A tryptophan sits on a helix of HesB, an Fe-S cluster assembly protein from Paenibacillaceae. Together with nearby strands and loops, it forms the site for the nanobody examined here. All structures and outcomes below come from computer predictions, and none has been confirmed by experiment.

Target sequence: MTFHVTDEAIRNFQHEWGLKEGQYVRIYAKYSGGGSDAFSVGLNVSVEPIDPAIVKTIGGYRFFVEKSDEWIIRDARLSIDSGQEGIFFKL

Starting nanobody: QLQLVESGGGLVQAGGSMRLSCAASGFSDIEIMGWHRQAPGKQRELVAKIVGGKAEYDDSVKGRFTISRDNTKNTVYLQMNSLKVEDTAVYYCAALVDLRNRFRFYWGQGTQVTVSS

Here is the predicted structure of the unmutated complex.
Amino acid sequence: MTFHVTDEAIRNFQHEWGLKEGQYVRIYAKYSGGGSDAFSVGLNVSVEPIDPAIVKTIGGYRFFVEKSDEWIIRDARLSIDSGQEGIFFKL
Amino acid sequence: QLQLVESGGGLVQAGGSMRLSCAASGFSDIEIMGWHRQAPGKQRELVAKIVGGKAEYDDSVKGRFTISRDNTKNTVYLQMNSLKVEDTAVYYCAALVDLRNRFRFYWGQGTQVTVSS
Repeated sequence: MTFHVTDEAIRNFQHEWGLKEGQYVRIYAKYSGGGSDAFSVGLNVSVEPIDPAIVKTIGGYRFFVEKSDEWIIRDARLSIDSGQEGIFFKL
Repeated sequence: QLQLVESGGGLVQAGGSMRLSCAASGFSDIEIMGWHRQAPGKQRELVAKIVGGKAEYDDSVKGRFTISRDNTKNTVYLQMNSLKVEDTAVYYCAALVDLRNRFRFYWGQGTQVTVSS
């Protein structure tokens, strides 16, 4: 049960997002309204952990997943990466 | 349509004040809003931004500029006091937006601020 954040994503968080060392970053599941099976992965930099399943420091940033969302990292396939169009997710 | 619209720029005397506004429309999930500027012949540089509810400033503007955000209107403001000739630049609003499966920075078209001595 884990996730990966690439070095490219860390550089983007530092240079484009301007995150400071120790910044909390929540990884969470977003659900489409009306859809029965659709979700996407989101990030929220405005919150702190309440009841996290994991808190992992990567590149000086404190990424966390709440227990309610732990299923998104169960298979250890989630990767947070960066490309020409910004931060994106691989599952 | 995702859109950032700056307003409030213009000509001002050194020592004066000016307030910039940037309204974001069509966005539902803005994580970061801020201001950058580009002076003639220089790279675009950060002026101020709000990240996680906290304001951050370039050292050159600390104590003179104040950024604020009205989340109910998706609007960010830059209050610029004690303006100097070196503050002359095009000021760009920037927003980090949560799109499906990615995050992307969007930029306004810019508003000219000219400080005359």

Numbering runs sequentially along each chain and follows no antibody scheme. At the start, the tryptophan, Trp17, touches the binder's Ile32 in CDR1 and Leu96, Phe103 and Phe105 in CDR3. Each variant is made from the best design so far, the working design, and compared with it.

## Variant 1: I32F

Problem: What does I32F, an aromatic ring in CDR1, do?

Solution: It is computed to be strongly favorable and joins the working design. Both side chains rest against target Trp17, but the flat ring probably covers more of the indole. The gain comes even though binder Glu31 loses its hydrogen bond to the backbone of target Val45.

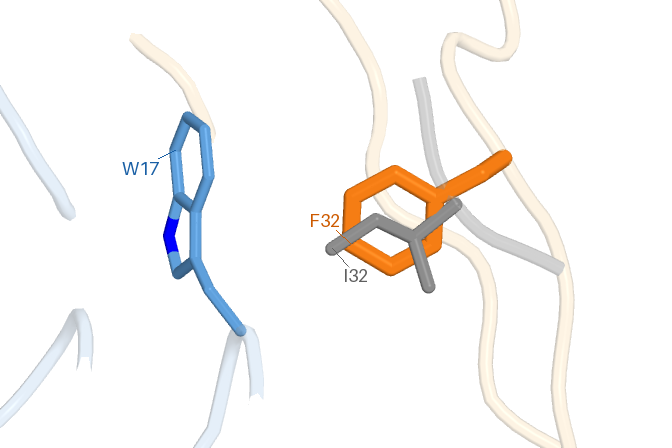
I32F beside Trp17, with the old side chain gray, the new one orange and the target blue. In every panel, a dashed line is a polar contact in that particular model; the discussion ignores those that don't recur across predictions.

## Variant 2: F103P

Problem: How does CDR3 respond to F103P?

Solution: The mutation is computed to be very unfavorable, leaving no reliable binding pose. Phe103 lies against target Trp17, Gly42, Leu43 and Phe89, and shares a backbone hydrogen bond with Ile87. Proline lacks both the aromatic ring and a backbone NH, so it could disrupt either interaction.

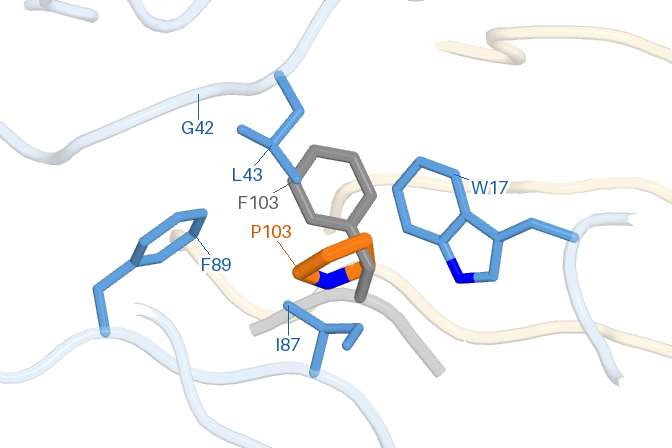
F103P among target Trp17, Gly42, Leu43, Ile87 and Phe89.

## Variant 3: F32R

Problem: What happens when F32R puts a positive charge in CDR1?

Solution: The computed effect is strongly unfavorable. Arginine still touches target Trp17 and adds hydrogen bonds to the backbone of Glu16 and Trp17. These apparently cannot repay the cost of losing the ring and partly burying a charge.

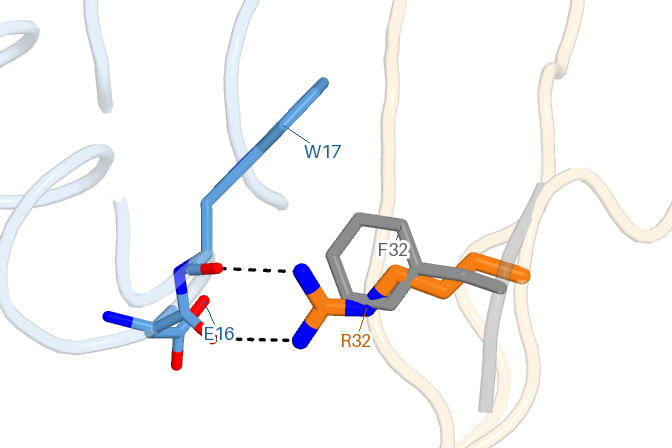
F32R next to target Glu16 and Trp17.

## Variant 4: F32W

Problem: How does the larger ring of F32W compare?

Solution: It is computed to be unfavorable. Contact with target Trp17 persists, and binder His36 gains a hydrogen bond to the backbone of target Glu16. The contacts do not explain the setback, though tryptophan may be too bulky.

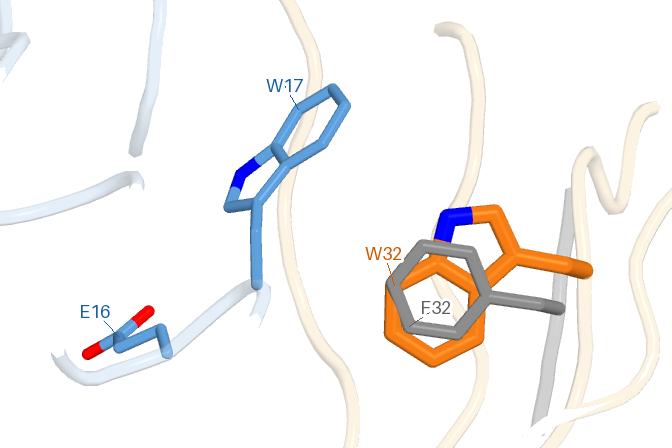
F32W with target Glu16 and Trp17.

## Variant 5: L96A

Problem: What comes of shortening a CDR3 side chain with L96A?

Solution: This is computed to be highly unfavorable. Leucine reaches target Trp17, whereas alanine makes no lasting contact and probably leaves a gap. New contacts from binder Asn101 to target Val41 and Phe89 do not compensate.

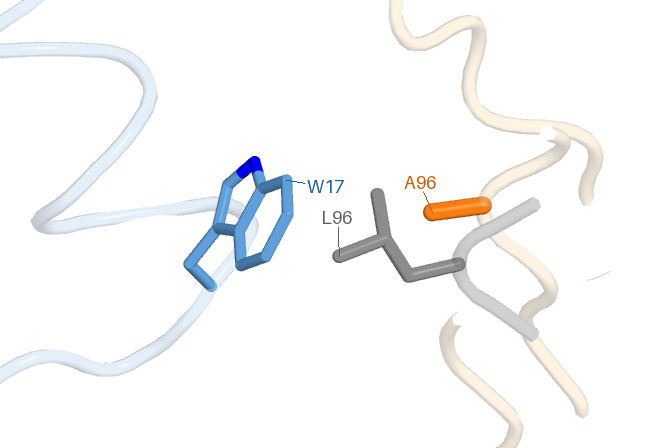
L96A near target Trp17.

## Variant 6: E31L and N101I

Problem: How do two hydrophobic mutations, E31L in CDR1 and N101I in CDR3, fare?

Solution: Together they are computed to be very unfavorable, and the binder's placement becomes uncertain. Glu31 only grazes target Leu43, as Asn101 does Ile87, Phe88 and Phe89. Such light contacts explain little, and either mutation could be responsible.

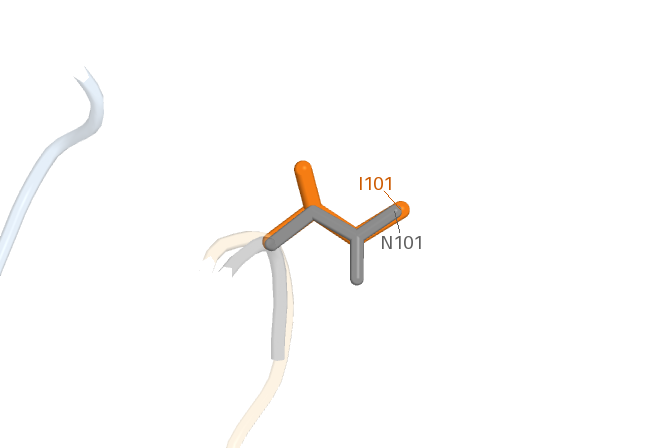
N101I, with no target residue close enough to draw.

## Variant 7: E56Y and D98N

Problem: What if E56Y in CDR2 and D98N in CDR3 replace two acids?

Solution: The pair is computed to be unfavorable. Position 56 stays in faint contact, while Asn98 gives up aspartate's salt bridge to target Lys30. That is a plausible cause, but it is not tested alone, and binder Asp29 picks up a bridge to the same lysine.

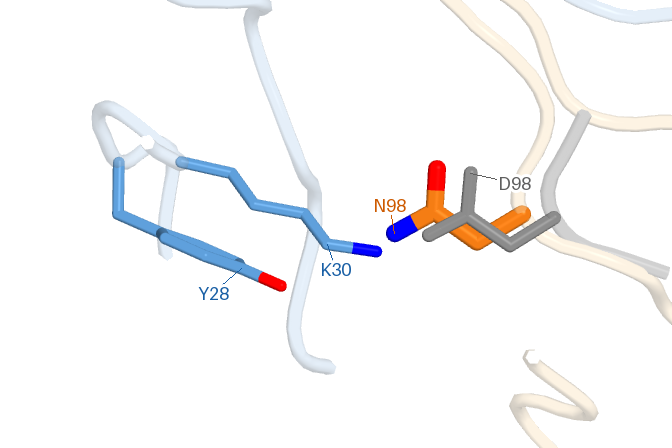
D98N beside target Tyr28 and Lys30.

## Variant 8: K49L and R102N

Problem: And if K49L in CDR2 and R102N in CDR3 replace two bases?

Solution: The computed result is strongly unfavorable, with no dependable pose. Lys49 normally hydrogen-bonds to the backbone of target Trp17 and Gly18, while Arg102 leans on target Phe88 and forms a salt bridge with Glu85. Losing either anchor could account for the drop.

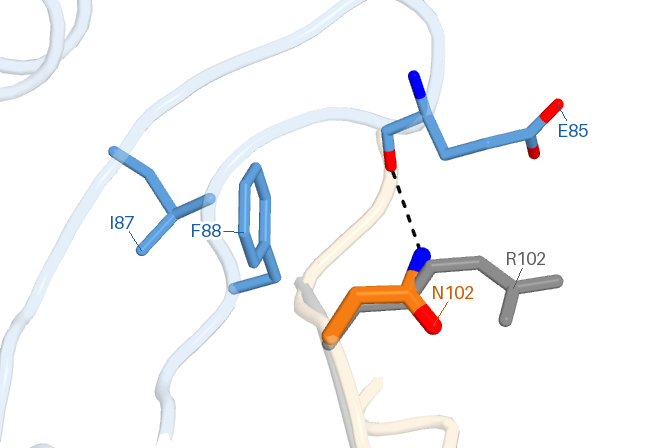
R102N with target Glu85, Ile87 and Phe88.

## Variant 9: F105P

Problem: What does F105P do near the end of CDR3?

Solution: Proline is computed to be very unfavorable, and no convincing complex emerges. The mutation removes a ring that lies against target Glu16 and Trp17, and it may also distort the loop's backbone.

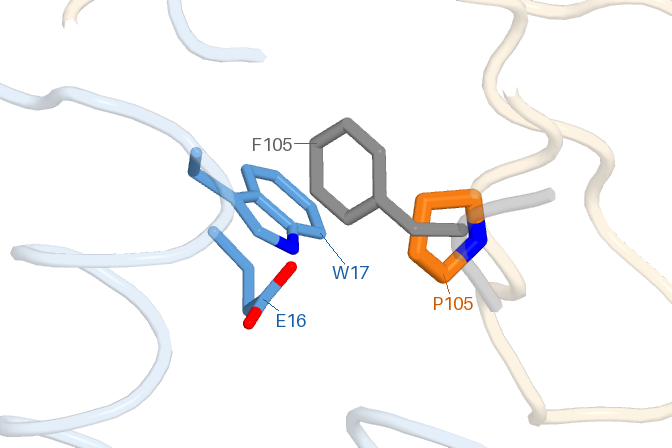
F105P beside target Glu16 and Trp17.

## Variant 10: R102K and F103N

Problem: How do the adjacent CDR3 mutations R102K and F103N perform?

Solution: They are computed to be highly unfavorable, leaving the pose unresolved. Lysine retains the charge that pairs with target Glu85, but small, polar asparagine is unlikely to fill Phe103's hydrophobic pocket. F103N is the likelier cause, though it is not isolated.

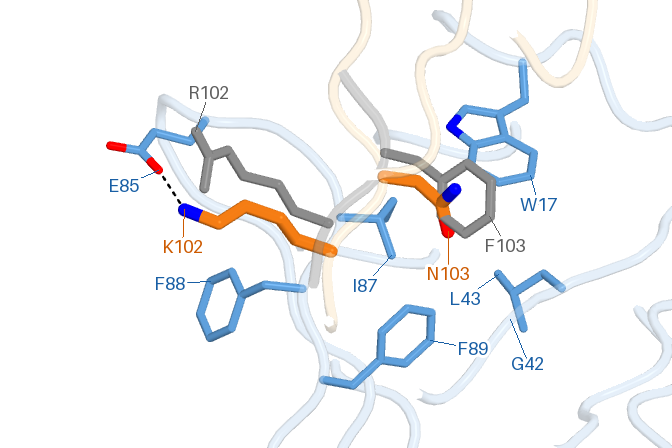
R102K and F103N with target residues including Trp17, Leu43, Glu85 and Phe89.

## Variant 11: R104S and F105Y

Problem: What follows when R104S and F105Y bring hydroxyl groups into CDR3?

Solution: The combination is computed to be strongly unfavorable. Ser104 trades a salt bridge with target Glu85 for a hydrogen bond to its backbone. Tyr105 bonds to the backbone of target Glu16 but leaves Trp17. The lost charge pair or the more polar ring may be the cost.

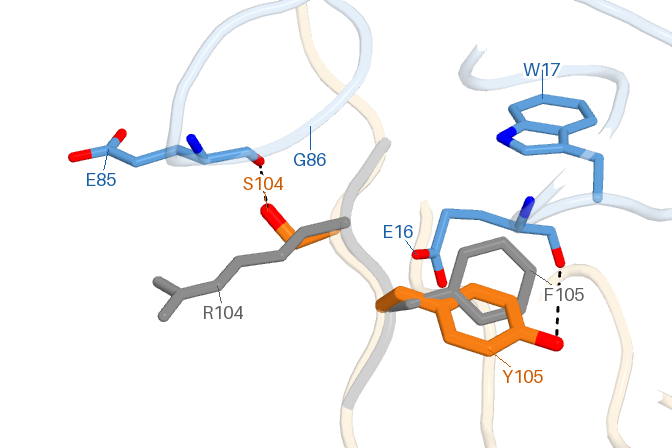
R104S and F105Y with target Glu16, Trp17, Glu85 and Gly86.

## Variant 12: L96I

Problem: Does swapping leucine for its isomer, L96I, matter?

Solution: Yes, it is computed to be very unfavorable. Isoleucine still meets target Trp17, although binder Phe105 no longer does. Branching closer to the backbone may rearrange the packing around the indole.

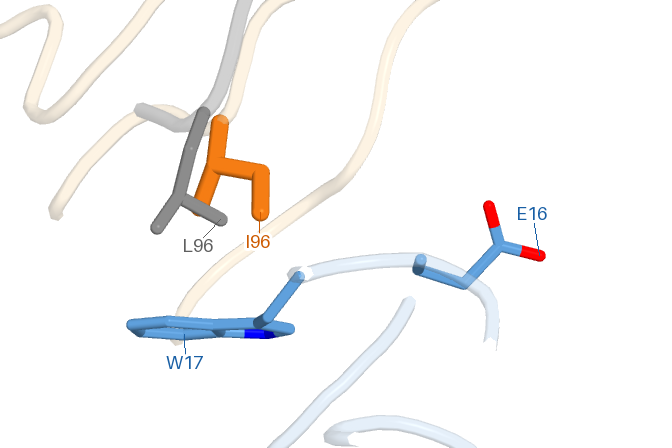
L96I near target Glu16 and Trp17.

## Variant 13: L96Q

Problem: How about a polar side chain at the same spot, L96Q?

Solution: Glutamine is computed to be highly unfavorable, and the binder finds no clear position. An amide replaces the hydrocarbon facing target Trp17. Taken with alanine and isoleucine, this suggests that leucine's shape and nonpolar character both count.

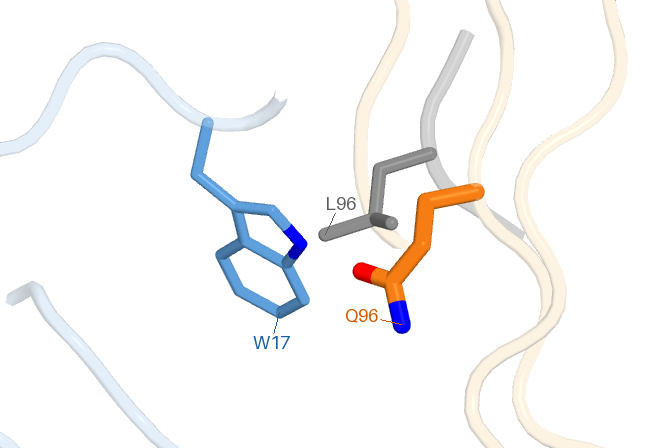
L96Q beside target Trp17.

## Variant 14: G52D and F105L

Problem: What is the effect of G52D in CDR2 with F105L in CDR3?

Solution: The pair is computed to be strongly favorable, and both enter the working design. Asp52, like glycine, only brushes target Ser46. Leu105 keeps contact with target Glu16 and lets go of Trp17. A smaller side chain may fit more easily, but the contacts neither explain the gain nor assign it.

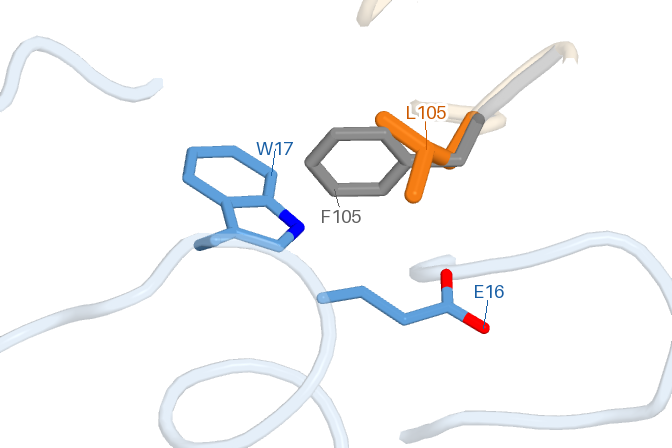
F105L with target Glu16 and Trp17.

## Variant 15: V51Q and R100N

Problem: Where do two amides, V51Q in CDR2 and R100N in CDR3, lead?

Solution: Their computed effect is very unfavorable, without a trustworthy pose. Val51 merely skims target Val45 and Ser46, and Arg100 bonds to target Ser40 through its own backbone. Neither side chain makes a major contact, so altered loop shape is one possible reason.

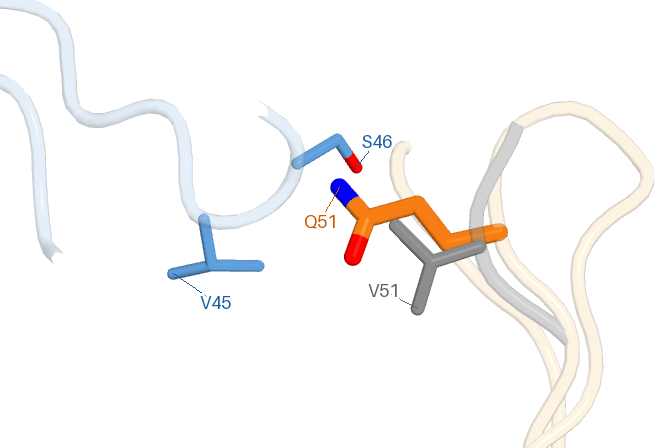
V51Q laid onto the earlier design's pose, near target Val45 and Ser46.

## Variant 16: F103Y and L105V

Problem: How does CDR3 take F103Y together with L105V?

Solution: This variant is computed to be favorable and becomes the working design. Tyr103 keeps phenylalanine's contacts and adds a hydrogen bond to the backbone of target Leu43, while Val105 stays against target Glu16. Elsewhere, binder Phe32, Lys49 and Glu56 gain contacts with target Val45, Gly18 and Gln23, respectively. The hydroxyl is an appealing explanation, but valine may contribute.

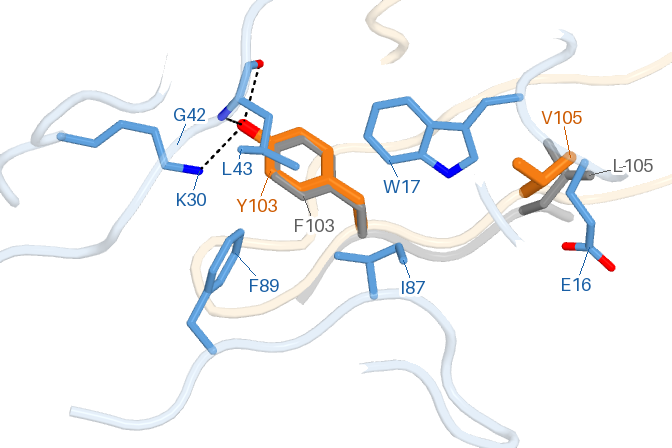
F103Y and L105V with target residues including Glu16, Trp17, Leu43 and Phe89.

## Variant 17: E56D and Y103H

Problem: What do smaller side chains, E56D in CDR2 and Y103H in CDR3, bring?

Solution: They are computed to be unfavorable. Asp56 keeps the bond to target Gln23 and adds a salt bridge with Lys20. His103 still bonds to target Leu43 but loses touch with Gly42, so poorer pocket filling may outweigh the new charge pair.

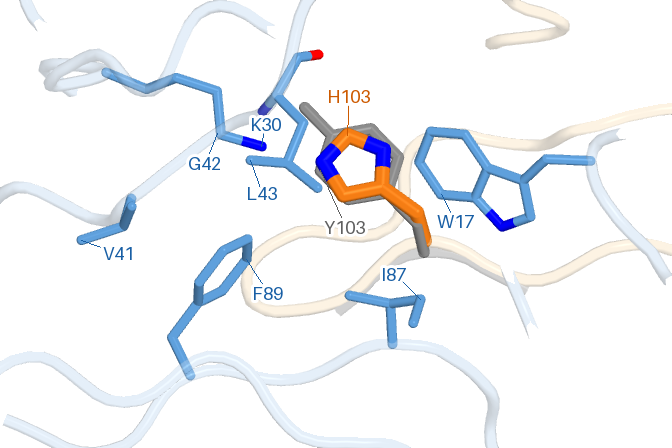
Y103H amid target residues including Trp17, Gly42, Leu43 and Phe89.

## Variant 18: Y103W

Problem: What if Y103W enlarges that ring?

Solution: Tryptophan is computed to be strongly unfavorable. It touches the same pocket residues but loses the hydrogen bond to target Leu43, and binder Arg100 loses its backbone bond to target Lys30. The extra bulk may displace the loop.

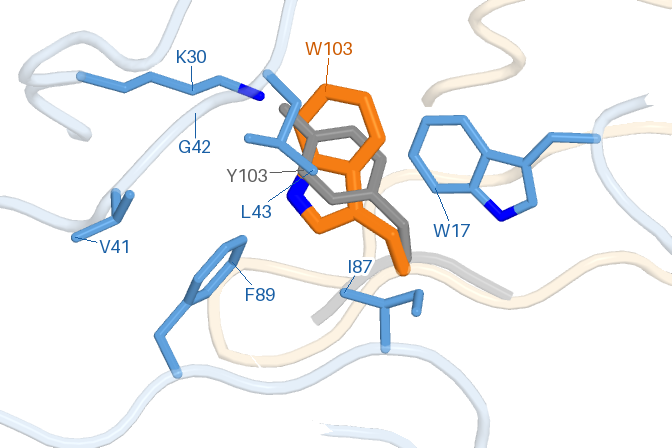
Y103W with target residues including Trp17, Lys30, Leu43 and Phe89.

## Variant 19: F32R

Problem: How does F32R behave in the current working design?

Solution: Again it is computed to be very unfavorable. Phe32 sits against target Trp17 and Val45, which arginine hardly contacts. Hydrogen bonds from binder Lys49 to target Gly18 and from binder Glu56 to target Gln23 also vanish, suggesting a wider loosening.

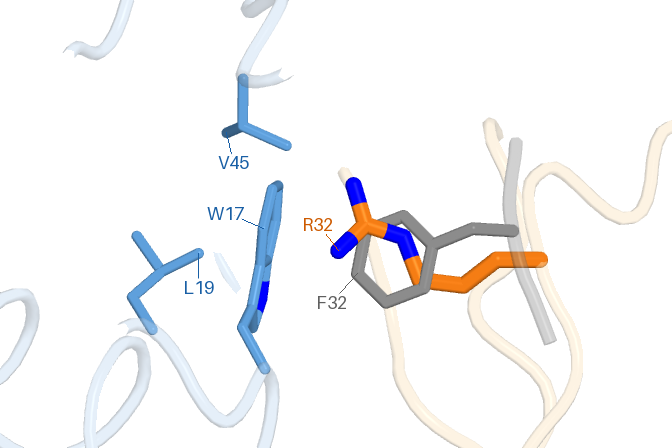
F32R near target Trp17, Leu19 and Val45.

## What HesB wants from a binder

The best design is variant 16, which differs from the start by I32F, G52D, F103Y and F105V. It is computed to be far more favorable than the start, with a confidently predicted interface.

Final nanobody: QLQLVESGGGLVQAGGSMRLSCAASGFSDIEFMGWHRQAPGKQRELVAKIVDGKAEYDDSVKGRFTISRDNTKNTVYLQMNSLKVEDTAVYYCAALVDLRNRYRVYWGQGTQVTVSS

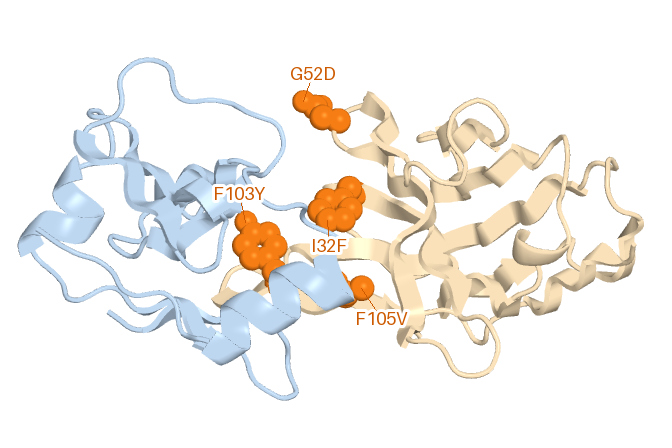
The final complex, with the target pale blue, the binder pale orange and side chains that differ from the start as orange spheres.

The predictions favor a closely fitted hydrophobic collar around target Trp17: phenylalanine at binder position 32, leucine at 96, and a six-membered aromatic ring at 103. Tyrosine there also bonds to the backbone of target Leu43, while its own backbone pairs with Ile87. At 105, the better designs place leucine or valine against target Glu16, though neither is tested alone.

Around this core, the favored design keeps Lys49 on the backbone of target Trp17 and Gly18, Asp98 opposite target Lys30, and Arg102 and Arg104 opposite target Glu85. Support for these comes only from paired mutations.

The predictions argue against proline at 103 or 105, tryptophan at 32 or 103, arginine at 32, and a shorter, polar or differently branched residue at 96. Added hydrogen bonds do not appear to make up for a poorer fit around Trp17.